# Fitting a nanobody to a helix and a sheet on an OsmC family protein

This site on an OsmC family protein from Bacillales poses a mixed chemical problem. A helix intersperses small hydrophobic side chains with charged ones, while the strands beside it offer hydroxyls, carboxylates and backbone groups. A binder has to cover the greasy parts without leaving polar groups buried and unpaired.

Every structure and outcome here is a computer prediction, and none is a laboratory measurement.

Target sequence: MKFTINDKNITGELGYGKLPVSPNDKAGYRPMELFVSSLAGCSGTVLWNILQKKRLGVKKIEAEVSVSRNPEEANRINTLTILAEVHADQALSKVQAAKVAELTVKNCGMIQSVIGSIDISYEVTFTGDSD

Starting nanobody (VHH): QVQLVESGGGLVQAGDSLRVSCAGSGFTFDISSMGWFRQAPGKEREFVASIAPFGLTRYADSVRGRFTISRDNAESMMYLQMNSLKPEDTAVYYCAASKRSGLLFRRAELYDYWGQGTQVTVSS

In silico complex, binder last:
Amino acid sequence: MKFTINDKNITGELGYGKLPVSPNDKAGYRPMELFVSSLAGCSGTVLWNILQKKRLGVKKIEAEVSVSRNPEEANRINTLTILAEVHADQALSKVQAAKVAELTVKNCGMIQSVIGSIDISYEVTFTGDSD
Amino acid sequence: QVQLVESGGGLVQAGDSLRVSCAGSGFTFDISSMGWFRQAPGKEREFVASIAPFGLTRYADSVRGRFTISRDNAESMMYLQMNSLKPEDTAVYYCAASKRSGLLFRRAELYDYWGQGTQVTVSS
């Protein structure tokens, strides 16, 4: 990968296309947003594949990510929470959903690359669950 | 009504092994993330190990390879097996649990419930 840095922004030459990066959200995607997007994309793919094997009739997954940062350590991410809401024909129990969440974290390479430094919470819920 | 009760602490010599236990009640133990913390005299409480509901684990660097965290969801028990103990392992060891079914937390503020602690003393 090649990145060009100038006084306006950073441009990455990625496989899918050029990616504008900037701390200014009018000039590109913020580095923190791209970091979060990598974790959401990796874990979302893993979660999707796990759930497809369970034949639940999954329609979509909506994930929300929040972070906390430490100003005393260059605003590094301390905690990252992923809340995945699954829209499906059938739901898992709370115990089964917790197991799927843990398995997703275990099999997500991007999460595993940072799990030593960032406290990560991954939760899976189903629309219309009775638990 | 939530209770975490540690047991198994004591006085041992350097190089010895010791197992401490934590009994949990009053919450859904089998989907809660849990951990061990310790506090030595005059020091801040520090992370030791954590375990997710289905066995994913994480350790502080100072104990990795010597300590093993485990849990028995059927009995609502968590354990810390401490091998090759050193004098610097001397501390009060605390059991902690989170309301979340999430993951491996190092930060104490993410744990909602705490035991009263068990003393582990390692003499040279």

Residues are numbered sequentially along each chain, not by an antibody scheme. Each mutant is made from, and compared with, the best design so far, called the template.

## CDR2 and the target helix

Q: Are Ala52→Gly and Phe54→His together predicted to weaken or strengthen binding?

A: They greatly weaken it, and the template stands. Its Ala52 touches target Glu102, and Phe54 covers target Val95, Ala98, Lys99 and Glu102. The mutant cannot be placed reliably. A more flexible loop or a more polar ring could be responsible.

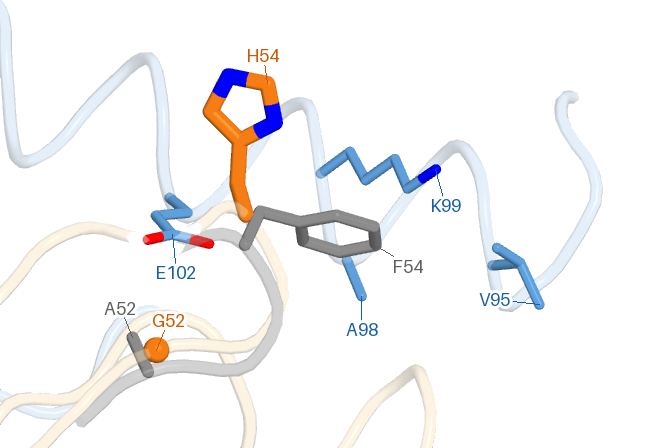
Phe54→His and Ala52→Gly near target Val95, Ala98, Lys99 and Glu102, with old side chains gray, new ones orange and target residues blue. Dashes in these pictures mark polar contacts in a single prediction; the text follows the consensus of the predictions, so the two can differ.

Q: With Ile31→Thr, Phe54→Val and Arg106→His, is the nanobody expected to bind more tightly or more loosely?

A: Far more loosely, so none is kept. In the template, Ile31 of CDR1 joins Phe54 on target Val95 and Ala98, while Arg106 of CDR3 hydrogen-bonds to target Gly116 and Asp119. No trustworthy pose emerges. Shrinking the hydrophobic cover may hurt, but the replacements cannot be judged separately.

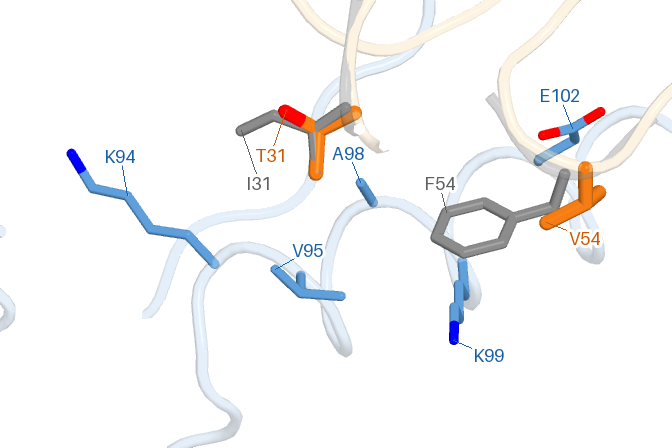
Phe54→Val and Ile31→Thr beside target Lys94, Val95, Ala98, Lys99 and Glu102.

Q: Would Phe54→Trp alone give better or worse predicted binding?

A: Worse, and the template keeps Phe54, which lies along the helix and bonds through its backbone to target Glu102. The tryptophan mutant's placement is uncertain, so contacts cannot show why the larger ring fares poorly in this setting.

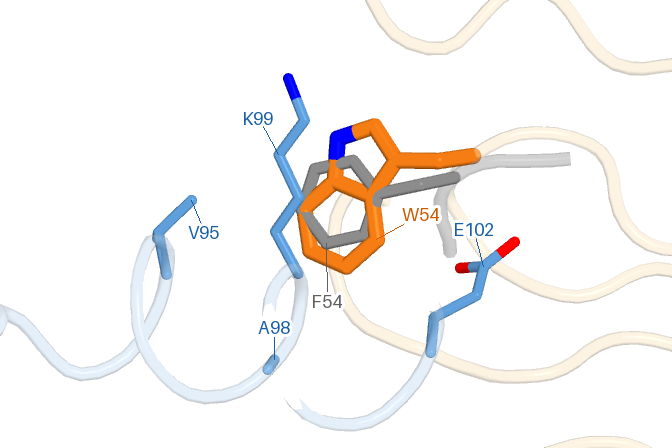
Phe54→Trp with target Val95, Ala98, Lys99 and Glu102.

Q: Does Gly55→Tyr improve modelled binding?

A: Yes, and this mutant becomes the template. Glycine offers only a backbone hydrogen bond to target Glu102. Tyrosine keeps it and adds packing against target Lys99, Glu102, Leu103 and Lys106, while binder Leu56 reaches target Val105. The ring probably profits from the hydrocarbon stems of those charged side chains, enough to outweigh the loss of CDR3 hydrogen bonds to target Gly116 and Asp119.

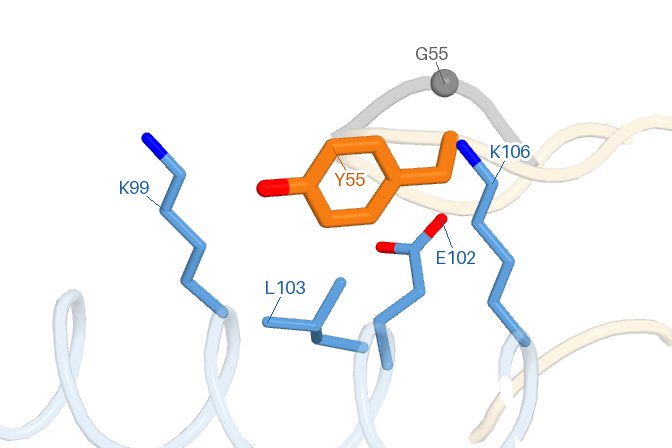
Gly55→Tyr among target Lys99, Glu102, Leu103 and Lys106.

## Between helix and strand

Q: How do Phe54→Trp, Gly102→Ala and Leu103→Asn alter the predicted interaction?

A: They enhance it, and all enter the template. Trp54 reaches target Val95, which Phe54 has ceased to touch. Binder Gly102 only grazes target Ser121, whereas Ala102 nestles against Ala101, Glu102 and Tyr122, pairing backbones with Tyr122. Binder position 103 trades target Glu102, Val105 and Tyr122 for Ser121. No single replacement can take the credit, and tryptophan's earlier loss suggests that its value depends on the surrounding residues.

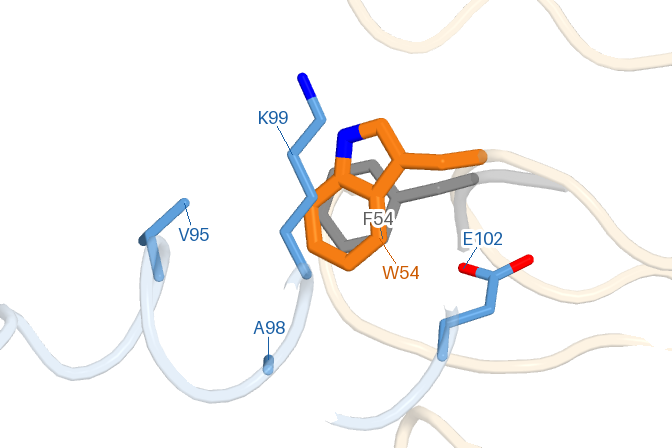
Phe54→Trp against target Val95, Ala98, Lys99 and Glu102.

Q: Should Tyr55→Gln, Ala102→Leu and Phe105→Tyr weaken or strengthen computed binding?

A: They weaken it sharply and are discarded. In the template, Tyr55 covers the helix, Ala102 sits between helix and strand, and Phe105 rests on target Asp119 and Ser121. With no dependable pose, lost ring packing, crowding by leucine and an awkward hydroxyl all remain possible causes.

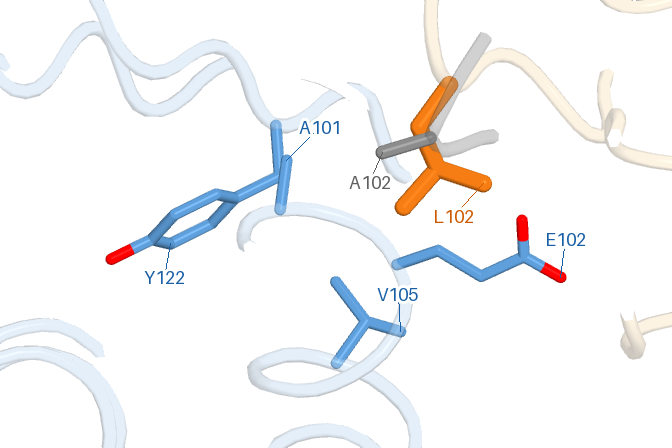
Ala102→Leu near target Ala101, Glu102, Val105 and Tyr122.

## CDR3 along the strands

Q: Is the Arg100→Tyr mutant predicted to be a tighter or a looser binder?

A: Looser, so arginine stays. Both side chains lean on target Glu123, and the mutant even gains a hydrogen bond from binder Asn103 to target Ser121. The contacts do not explain the decline, though losing a positive charge near glutamate might.

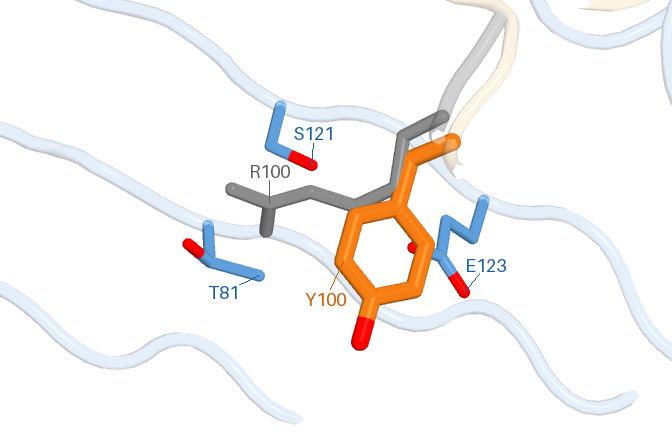
Arg100→Tyr beside target Thr81, Ser121 and Glu123.

Q: Would Ala102→Pro be expected to bind better or worse than the template?

A: About the same, and alanine is retained. Proline keeps contact with target Glu102 and exchanges Ala101 and Tyr122 for Ala98. The backbone bond to Tyr122 disappears, as does binder Arg106's hold on target Ser117. Those links seem dispensable, or proline's rigidity may compensate.

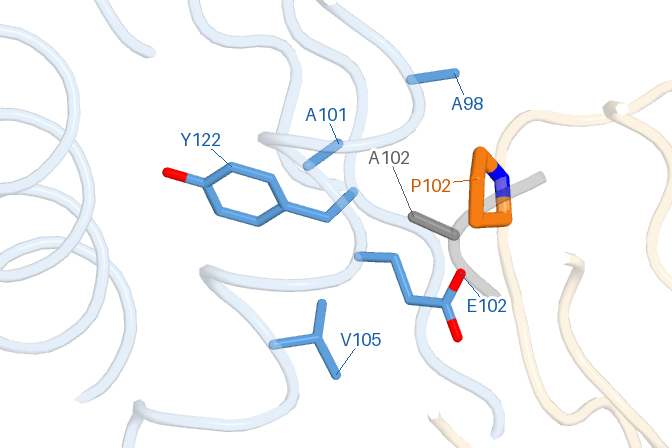
Ala102→Pro among target Ala98, Ala101, Glu102, Val105 and Tyr122.

Q: Does Leu110→Phe improve predicted binding?

A: No, it makes binding worse and is dropped. Leucine touches target Asp119, while phenylalanine touches Thr79 instead. Binder Asn103 gains a bond to target Tyr122's backbone, but Ala102 loses its packing on Tyr122 and Arg107 its hydrogen bond to Thr79. A bulky nonpolar ring probably suits this polar patch poorly.

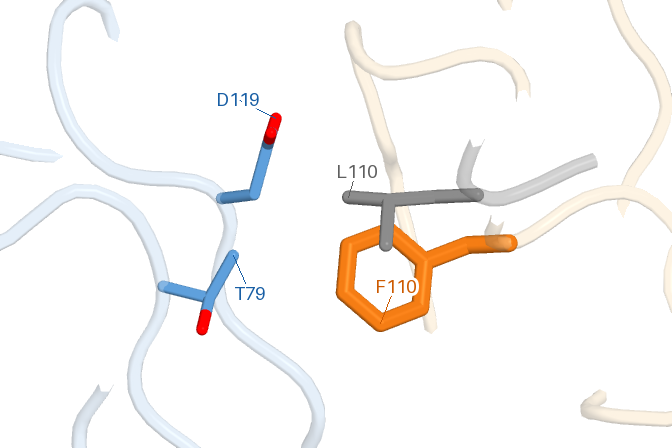
Leu110→Phe next to target Thr79 and Asp119.

Q: What does Arg100→Phe do to the modelled interaction?

A: It diminishes it, leaving the template unchanged. Arginine's contact with target Glu123 goes, and phenylalanine finds no lasting partner. Binder Asn103 bonds to target Ser121, Arg106 shifts from Ser117 to Gly116, and Arg107 leaves Asn78. With both aromatics losing, a flexible, positive side chain appears preferable here.

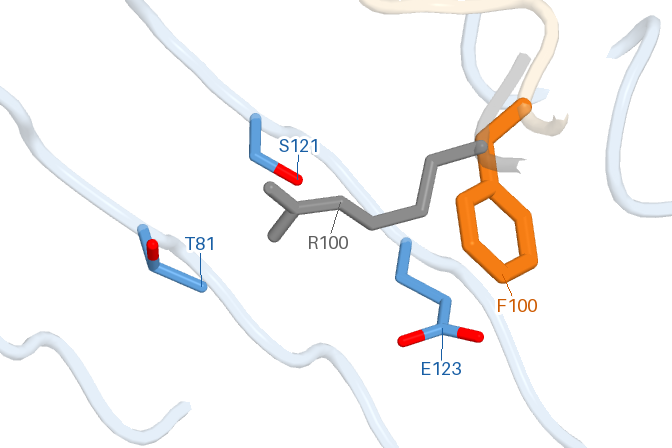
Arg100→Phe with target Thr81, Ser121 and Glu123.

## The helix face and the adjoining loop

Q: Are Ala52→Trp and Trp54→Arg computed to weaken or strengthen binding?

A: They weaken it severely, and neither is adopted. The template has little Ala52 against target Glu102 and Trp54 spread from Val95 to Glu102. The mutant has no convincing placement. Bulk at 52 may crowd the helix, and arginine may cover its nonpolar surface poorly.

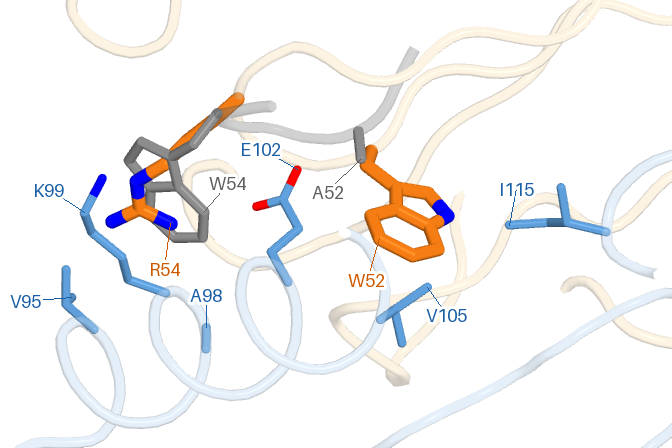
Trp54→Arg and Ala52→Trp near target Val95, Ala98, Lys99, Glu102, Val105 and Ile115.

Q: Does Leu104→Lys make a tighter or a looser binder in the prediction?

A: A much looser one, so leucine remains. It only brushes target Ile115, Asp119 and Ile120, yet the lysine mutant yields no reliable complex. A charge may be costly beside those isoleucines, or leucine may support the shape of CDR3.

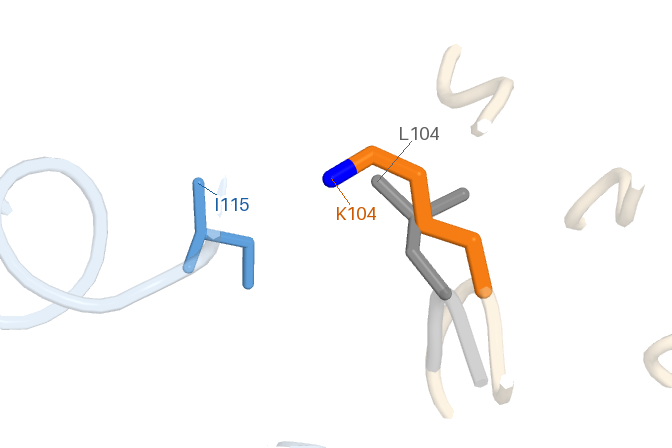
Leu104→Lys beside target Ile115.

Q: Would Pro53→Asn, Leu56→Glu and Leu110→Gly give better or worse expected binding?

A: Much worse, and the template holds. Its Pro53 skims target Glu102, Leu56 meets Glu102, Val105 and Lys106, and Leu110 touches Asp119. The mutant's pose is unresolved. Glutamate could be repelled by target Glu102, and the other replacements could loosen their loops.

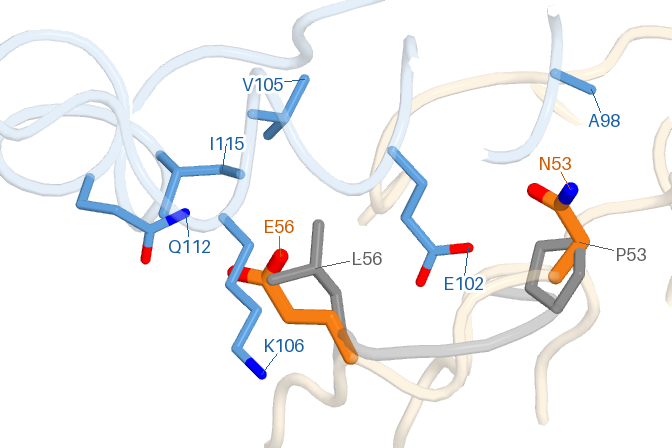
Leu56→Glu and Pro53→Asn, laid onto the template's pose, near target Ala98, Glu102, Val105, Lys106, Gln112 and Ile115.

Q: Is Leu56→Tyr predicted to improve binding?

A: No, it makes binding far worse and is set aside. Tyrosine keeps the backbone bond to target Glu102 and the contacts with Val105 and Lys106, but stops packing on Glu102. It adds a hydrogen bond to target Gln112, and binder Asn103 adds one to Ser121. These contacts do not account for so large a drop.

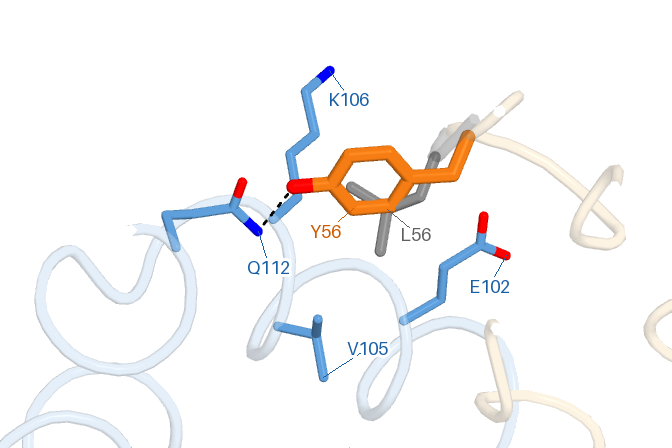
Leu56→Tyr with target Glu102, Val105, Lys106 and Gln112.

## CDR3 around the target's Asp119

Q: How does Leu110→Asn change the computed interaction?

A: It enhances it, giving a new template. Where leucine merely touches target Asp119, asparagine hydrogen-bonds to both Thr79 and Asp119. Binder Arg107 regains its backbone bond to Asp119, though it loses its bond to Thr79 and nears the like-charged target Arg76; binder Arg106 releases Ser117. A small amide probably matches this patch better than leucine or phenylalanine.

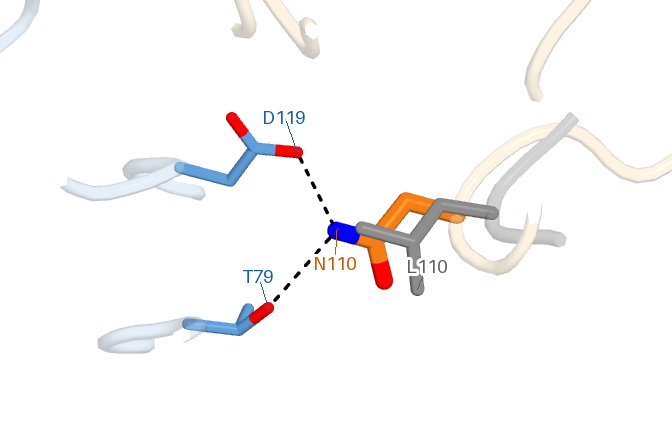
Leu110→Asn beside target Thr79 and Asp119.

Q: Do Ser101→Gly and Leu104→Ile weaken or strengthen predicted binding?

A: They strengthen it, and both are kept. Binder position 101 shifts from grazing target Ala98 to grazing Ser121 and Tyr122, while isoleucine, like leucine in this template, rests on Ile115. Binder Phe105 now reaches target Ile120, and Arg106 bonds to Gly116's backbone. The loop may settle more closely, though neither replacement is tested alone.

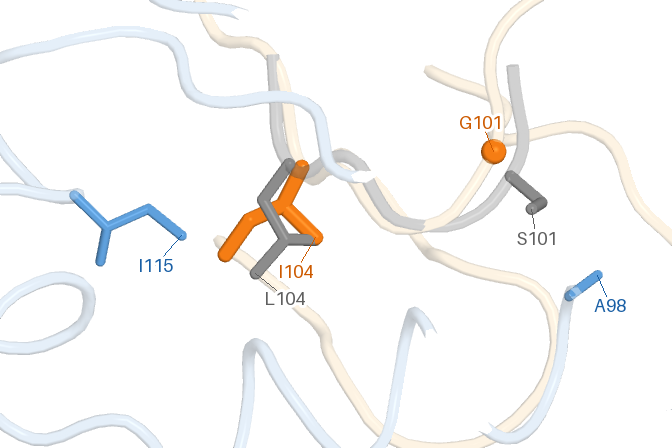
Leu104→Ile and Ser101→Gly near target Ala98 and Ile115.

## What the target wants

This last template is the best design overall, with a confidently modelled interface and far better predicted binding than the start. It carries Phe54→Trp, Gly55→Tyr, Ser101→Gly, Gly102→Ala, Leu103→Asn, Leu104→Ile and Leu110→Asn.

Final sequence: QVQLVESGGGLVQAGDSLRVSCAGSGFTFDISSMGWFRQAPGKEREFVASIAPWYLTRYADSVRGRFTISRDNAESMMYLQMNSLKPEDTAVYYCAASKRGANIFRRAENYDYWGQGTQVTVSS

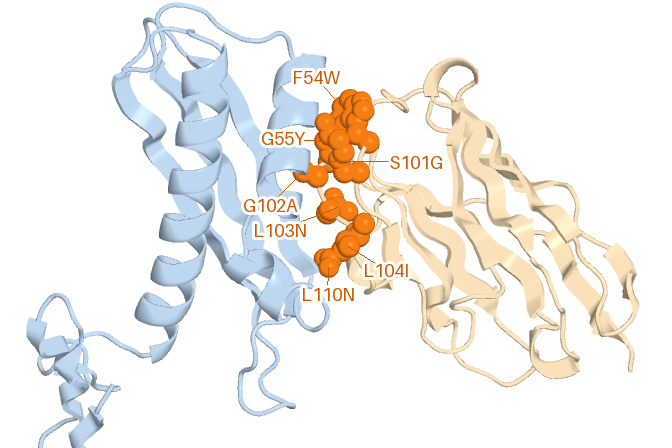
The whole final complex, with the target pale blue, the binder pale orange and side chains that differ from the start as orange spheres.

On the helix, the predictions favor broad nonpolar cover: binder Ile31 and an aromatic at 54 over target Val95 and Ala98, tyrosine at 55 across the lysine stems, and leucine at 56 on Val105. The backbone of binder residues 54 to 56 hydrogen-bonds to target Glu102, with small Ala52 alongside.

In CDR3, they favor a compact residue at 102 and a branched hydrophobe at 104 against target Ile115, while Phe105 lies on the strand. Polar partners complete the interface: binder Arg100 bonds to target Thr81, Arg106 and Arg107 bond through their backbones to Asp119, and Asn110 bridges Thr79 and Asp119.

The predictions argue against aromatics at binder positions 100 and 110, tyrosine at 56 and lysine at 104. Histidine, valine and arginine at 54 are suspect too, although each loses only in company with other replacements.